The target is a DUF3303 domain-containing protein from Burkholderiaceae.

Target sequence: MTKLWMLNIQGPDDVVAAPSKEDADKVASAFNAYWSAYLAKQRAQSVADGRNPDHWPTVTAVVIEWDGSASEHAESVAKYWPEYAEYLKFDAARTGASS

Starting nanobody sequence: QVQLVESGGGMVQPGGSLRLSCAASGFNFSNYSMSWVRRAPGKGPEWVSYIWSKSGYTLYADSVKGRFTISRDNAKNTLYLQMNSLKPEDTALYYCARVLPPLPDFRYWGQGTQVTVSS

The two are predicted to dock like this:
Amino acid sequence: MTKLWMLNIQGPDDVVAAPSKEDADKVASAFNAYWSAYLAKQRAQSVADGRNPDHWPTVTAVVIEWDGSASEHAESVAKYWPEYAEYLKFDAARTGASS
Amino acid sequence: QVQLVESGGGMVQPGGSLRLSCAASGFNFSNYSMSWVRRAPGKGPEWVSYIWSKSGYTLYADSVKGRFTISRDNAKNTLYLQMNSLKPEDTALYYCARVLPPLPDFRYWGQGTQVTVSS
Repeated sequence: MTKLWMLNIQGPDDVVAAPSKEDADKVASAFNAYWSAYLAKQRAQSVADGRNPDHWPTVTAVVIEWDGSASEHAESVAKYWPEYAEYLKFDAARTGASS
Repeated sequence: QVQLVESGGGMVQPGGSLRLSCAASGFNFSNYSMSWVRRAPGKGPEWVSYIWSKSGYTLYADSVKGRFTISRDNAKNTLYLQMNSLKPEDTALYYCARVLPPLPDFRYWGQGTQVTVSS
């Protein structure tokens, strides 16, 4: 109930504390949808151009429990979460024409 | 209040080099991943390079990989793009941005700096 949560960004090896597990799950889903689609497109273009597709990394957000202090968690949320929350905005824009 | 001011563009012959700078103000620069984006005449924006906020991990479009290097100096609130082995197809207006490739959120774009590669 008082557990703290974060995103672990595999590939870049970034970490960012999340305000809640629910927020972490939502942003991870949007982040992963964005990066998997973008990187798949880039790999396909590399193949079409006769270039090595394997130079593109895999970028994946994984929701895990925070293993630091609550004060470090709050600092990470304040510093880095606003950027990651923007993935919800971009995901909504991507899917906003689904009707 | 967010401002991004690009500089360092110019005219250069093929094979030449330029270093672009982007001065950031009005936000906590070190907290954000940053991009270089370019727009060639008659074309839409093309993402060029990306640098992650915390790790400093870098990513490049295929067309510039090996020739361009993105870097940042968080103490000076400045983003850089070192461009080597320039080609005519690199001719474009270059912007720094807090924008994910290839998304159309232009709220945090500067005026851009022109790079022209011609003989």

Every structure and outcome here is a computed prediction, unconfirmed by experiment.

## Mutant 1

What does Ser53→Phe/Pro102→Leu do to the starting binder?

Result: It ranks far lower, so the start remains the running best. Ser53 in CDR2 hydrogen-bonds to target Glu83, and Pro102 in CDR3 rests against target Tyr34. Phenylalanine cannot supply that bond, but the mutant has no reliable modelled position, and neither mutation can be blamed alone.

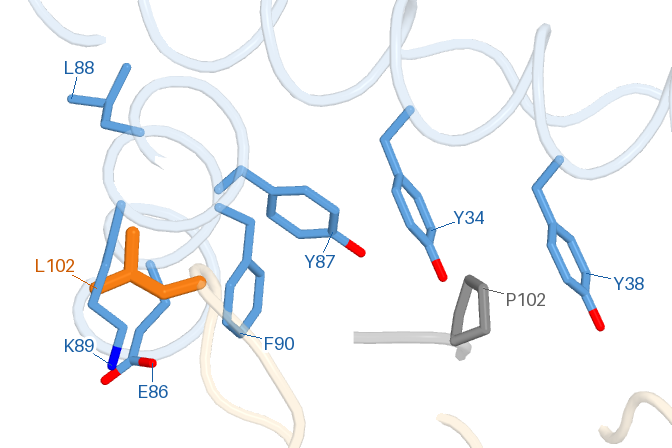
Pro102→Leu overlaid on the earlier pose near target Tyr34 and Phe90, with the old side chain gray, the new one orange and target residues blue. Here and below, any dashes link polar atoms that lie close in one sampled model; some don't hold up in repeat predictions, and the text doesn't count them.

## Mutant 2

How does Asn28→Asp/Asn31→Ala in CDR1 fare?

Result: Computed binding goes up, making this the running best. Asn28 has no lasting contact, whereas Asp28 forms a salt bridge with target Lys79. Ala31 gives up a hydrogen bond to that lysine's backbone but still touches the residue, and binder Ser30 gains a hydrogen bond to it. Charge pairing plausibly helps, though the mutations are not tested separately.

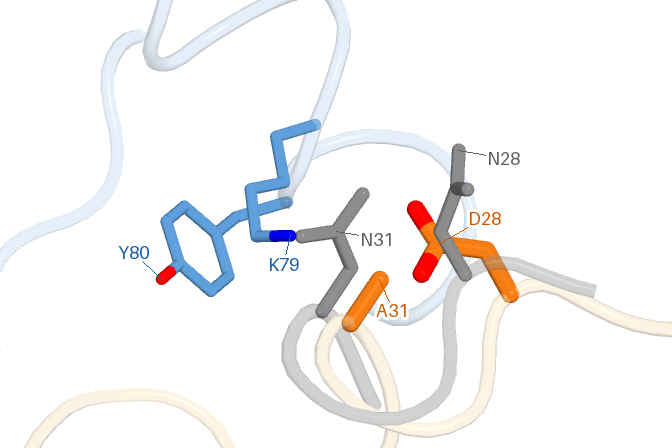
Asn28→Asp/Asn31→Ala beside target Lys79 and Tyr80.

## Mutant 3

What happens with Ser33→Trp in CDR1?

Result: The predicted loss is large. Ser33 hydrogen-bonds to target Glu83 through both backbone and side chain, while the tryptophan variant cannot be placed with confidence. The bulky ring probably does not fit where the small hydroxyl sits.

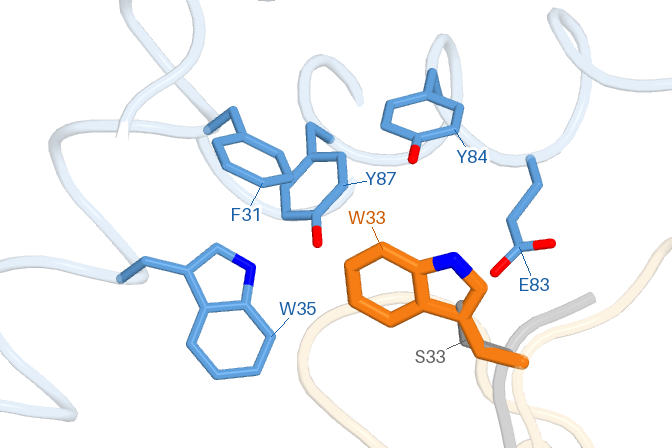
Ser33→Trp among target Trp35, Glu83 and Tyr84.

## Mutant 4

Where does Ser33→His/Trp52→Phe rank?

Result: It ranks far lower. In the running best, Ser33 holds target Glu83, and Trp52 in CDR2 lies against a hydrophobic patch of target Ile9, Pro12, Phe31, Trp35 and Val59. No dependable complex emerges for the mutant, and either site could be responsible.

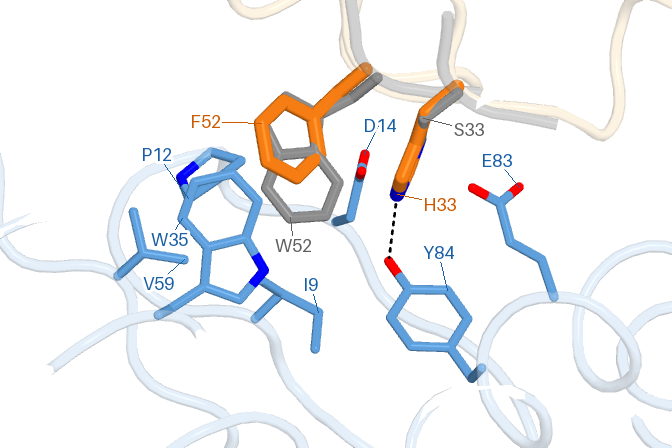
Ser33→His/Trp52→Phe near target Pro12, Trp35 and Glu83.

## Mutant 5

What is the effect of Trp52→Ile/Pro102→Leu?

Result: The pair is computed to be strongly unfavorable. It replaces the ring on the hydrophobic patch and a proline touching target Tyr34 and Phe90, leaving the binding geometry uncertain. Both replacements are nonpolar, which suggests that hydrophobicity alone is insufficient.

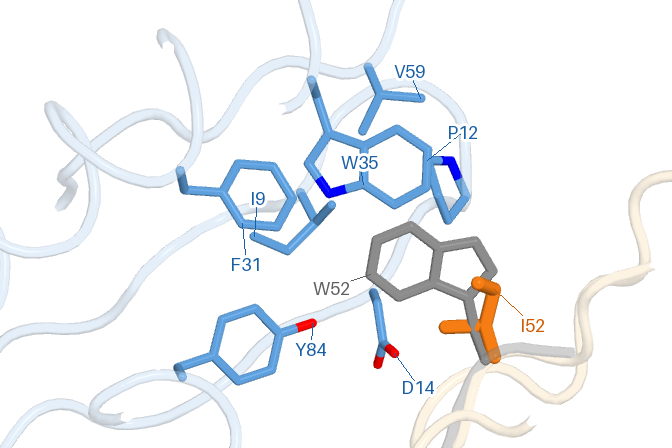
Trp52→Ile overlaid on the earlier pose near target Ile9, Phe31 and Trp35.

## Mutant 6

How does Ala31→Ser/Ser33→Ile compare with the running best?

Result: Computed binding goes down sharply. Ser31 keeps the contact with target Lys79 and adds target Tyr80. Ile33 retains the backbone hydrogen bond to target Glu83 but puts hydrocarbon in place of the bonding hydroxyl. That poor match for a carboxylate may contribute.

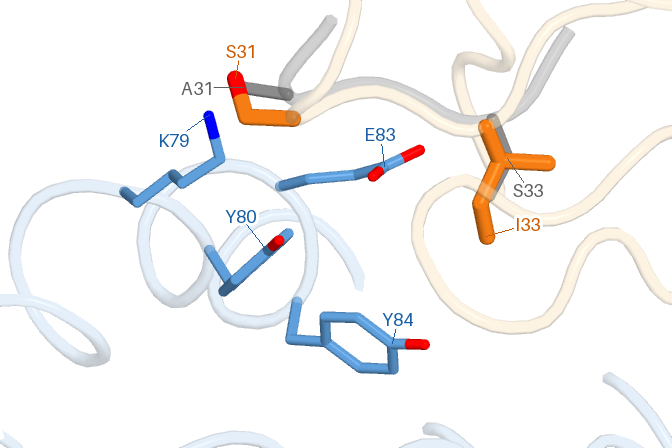
Ala31→Ser/Ser33→Ile beside target Lys79, Tyr80 and Glu83.

## Mutant 7

What does Trp52→Tyr do by itself?

Result: It is predicted to be very harmful. Of the target patch that tryptophan covers, tyrosine reaches only Pro12. A smaller, more polar ring apparently cannot span this nonpolar surface.

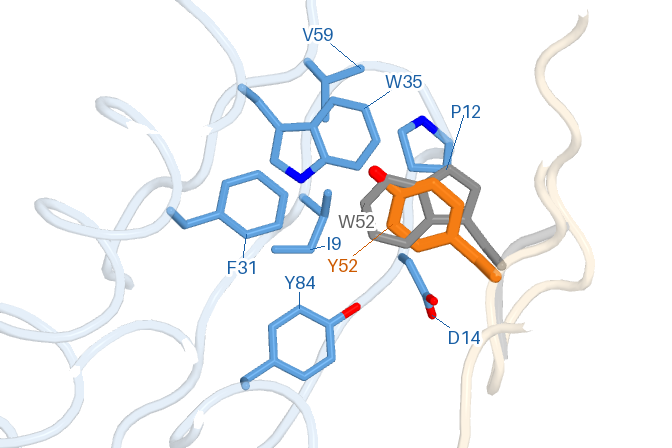
Trp52→Tyr facing target Ile9, Pro12, Phe31, Trp35 and Val59.

## Mutant 8

How does Trp52→Leu/Leu103→Asn turn out?

Result: It ranks far below the running best. Leu103 in CDR3 has no stable target contact to lose, so removing Trp52 from its patch is the likelier cause. The mutant yields no trustworthy structure in which to check this.

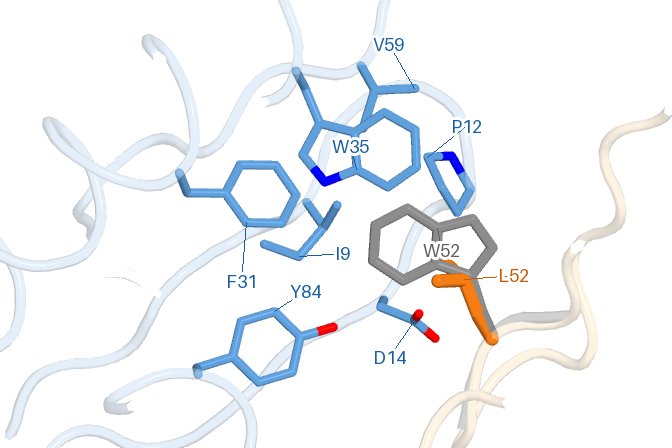
Trp52→Leu near target Pro12, Phe31 and Trp35.

## Mutant 9

What follows from Ser33→Asn/Tyr57→Ser?

Result: A large predicted loss follows. Asn33 preserves backbone and side-chain hydrogen bonding to target Glu83. In CDR2, Ser57 touches target Pro12 as tyrosine does and adds a bond to its backbone. Binder Asp62 loses its bond to target His55, but the contacts do not clearly explain so large a drop.

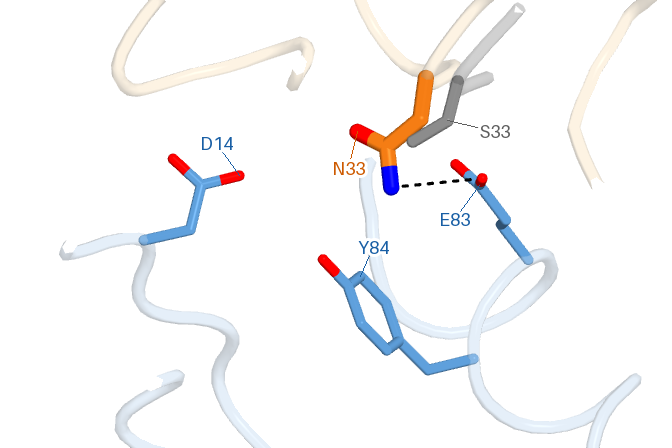
Ser33→Asn beside target Asp14, Glu83 and Tyr84.

## Mutant 10

Where does Val99→Ser in CDR3 rank?

Result: It ranks higher and joins Asp28 and Ala31 in the running best. Neither valine nor serine consistently touches the target. Nearby, binder Pro101 trades packing against target Tyr34, Tyr87 and Phe90 for a backbone hydrogen bond to Tyr34 and contact with target Tyr38. The benefit may therefore come from reshaping the loop.

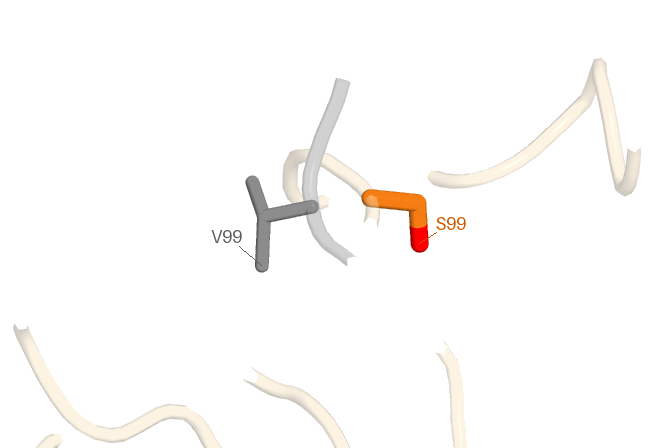
Val99→Ser, with no target residue close enough to draw.

## Mutant 11

What does Ala31→Tyr/Tyr57→Ser bring?

Result: The pair is computed to be unfavorable. Tyr31 reaches target Tyr80 as well as Lys79, while Ser57 bonds to the backbone of target Pro12 but loses target Pro57. Binder Ser30, Ser53 and Lys54 lose hydrogen bonds to the target, which may outweigh the additions.

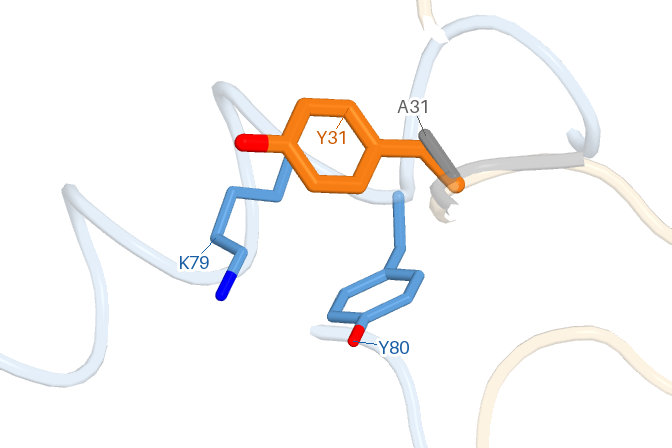
Ala31→Tyr next to target Lys79 and Tyr80.

## Mutant 12

How does the design respond to Ser33→Glu?

Result: Computed binding goes far down. Serine's partner, target Glu83, is negatively charged, so a longer, acidic side chain probably brings both crowding and repulsion. The new contacts cannot be modelled reliably.

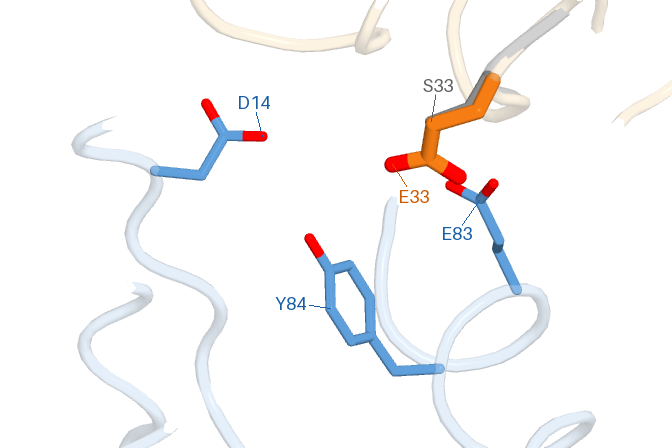
Ser33→Glu overlaid on the earlier pose near target Asp14, Glu83 and Tyr84.

## Mutant 13

What happens with Ala31→Phe/Trp52→Val?

Result: The combination is predicted to be very harmful. Ala31 touches target Lys79 and Trp52 covers the hydrophobic patch, but their replacements have no convincing placement. Valine is probably too small for the patch, although the phenylalanine may also contribute.

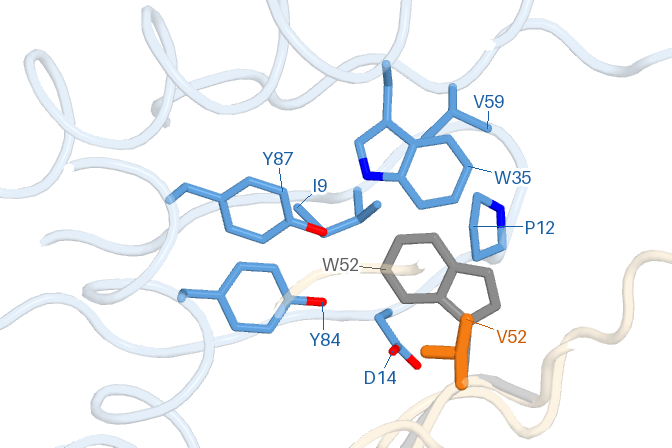
Trp52→Val overlaid on the earlier pose near target Ile9, Pro12 and Trp35.

## Mutant 14

How does Ser30→Ala/Tyr32→Pro in CDR1 fare?

Result: It ranks much lower. Ala30 loses serine's hydrogen bond to target Lys79, and Pro32 only grazes target Glu83, against which tyrosine packs. Binder Ser53 also loses its bond to that glutamate. Proline may distort the loop, but its effect is not isolated.

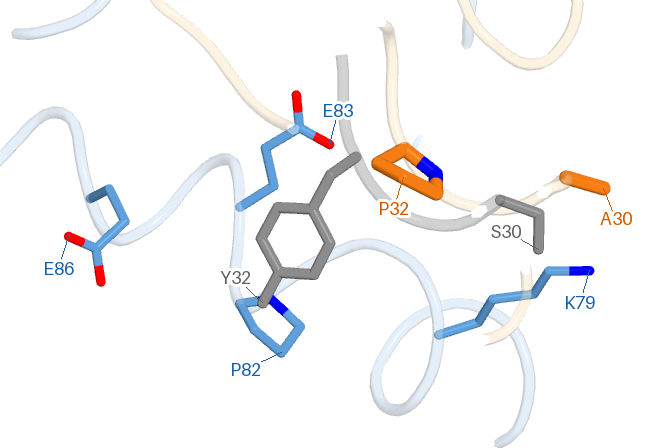
Ser30→Ala/Tyr32→Pro near target Lys79, Pro82 and Glu83.

## Mutant 15

What is the effect of Ser33→Ile/Tyr57→Phe?

Result: This is a large predicted loss. Phe57 keeps tyrosine's contacts with target Pro12 and Pro57 and adds target Gly11. Ile33 again lacks the side-chain bond to target Glu83, and binder Ser53 loses its own. Given mutant 6, isoleucine is the likelier cause.

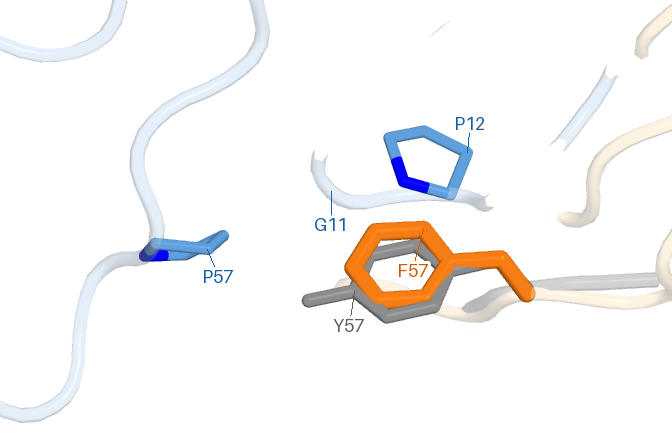
Tyr57→Phe beside target Gly11, Pro12 and Pro57.

## Mutant 16

What does Pro102→Gly/Pro104→Asp do in CDR3?

Result: It is predicted to be helpful and becomes the running best. Pro102 packs against target Tyr34 and Tyr38 and makes a backbone hydrogen bond to the former, whereas Gly102 merely brushes Tyr38. Position 104 has no persistent contact before or after. These contacts do not explain the gain, though removing the prolines may let the loop settle differently.

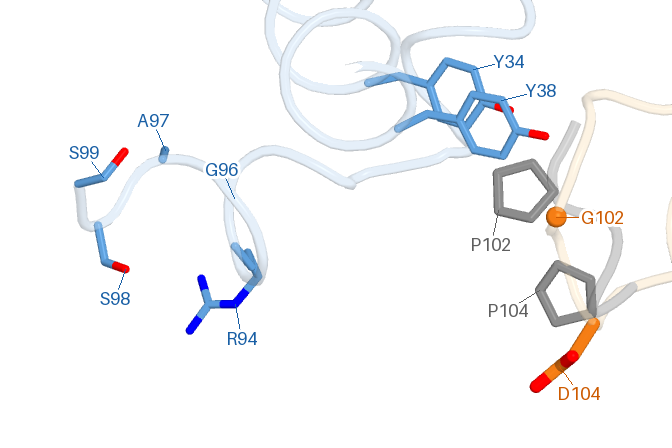
Pro102→Gly/Pro104→Asp with target Tyr34, Tyr38 and Arg94.

## What the predictions favor

The overall best is mutant 16, which carries Asn28→Asp/Asn31→Ala/Val99→Ser/Pro102→Gly/Pro104→Asp. It ranks far higher than the start, and its interface is predicted with confidence.

Final sequence: QVQLVESGGGMVQPGGSLRLSCAASGFDFSAYSMSWVRRAPGKGPEWVSYIWSKSGYTLYADSVKGRFTISRDNAKNTLYLQMNSLKPEDTALYYCARSLPGLDDFRYWGQGTQVTVSS

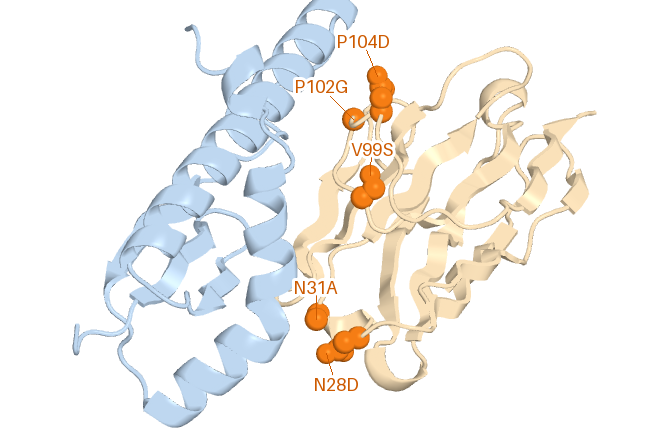
The whole final complex, with the target pale blue, the binder pale orange and side chains that differ from the start as orange spheres.

The predictions most clearly favor two binder anchors: a small, hydrogen-bonding serine at 33 for target Glu83, and a broad tryptophan at 52 for the hydrophobic patch. Binder Tyr32 and Ser53 also engage that glutamate. Around target Lys79, the favored combination is an acidic Asp28, a hydroxyl at 30 and a small Ala31. Binder Tyr57 covers target Pro12 and Pro57, though it is never varied alone.

In CDR3, nonpolar Leu100, Pro101 and Leu103 meet the target's aromatic residues, while the predictions favor Ser99 and the Gly102/Asp104 pair, which make little direct contact. They argue against larger or acidic side chains at 33, smaller ones at 52, and changes that strip hydrogen bonds from target Glu83.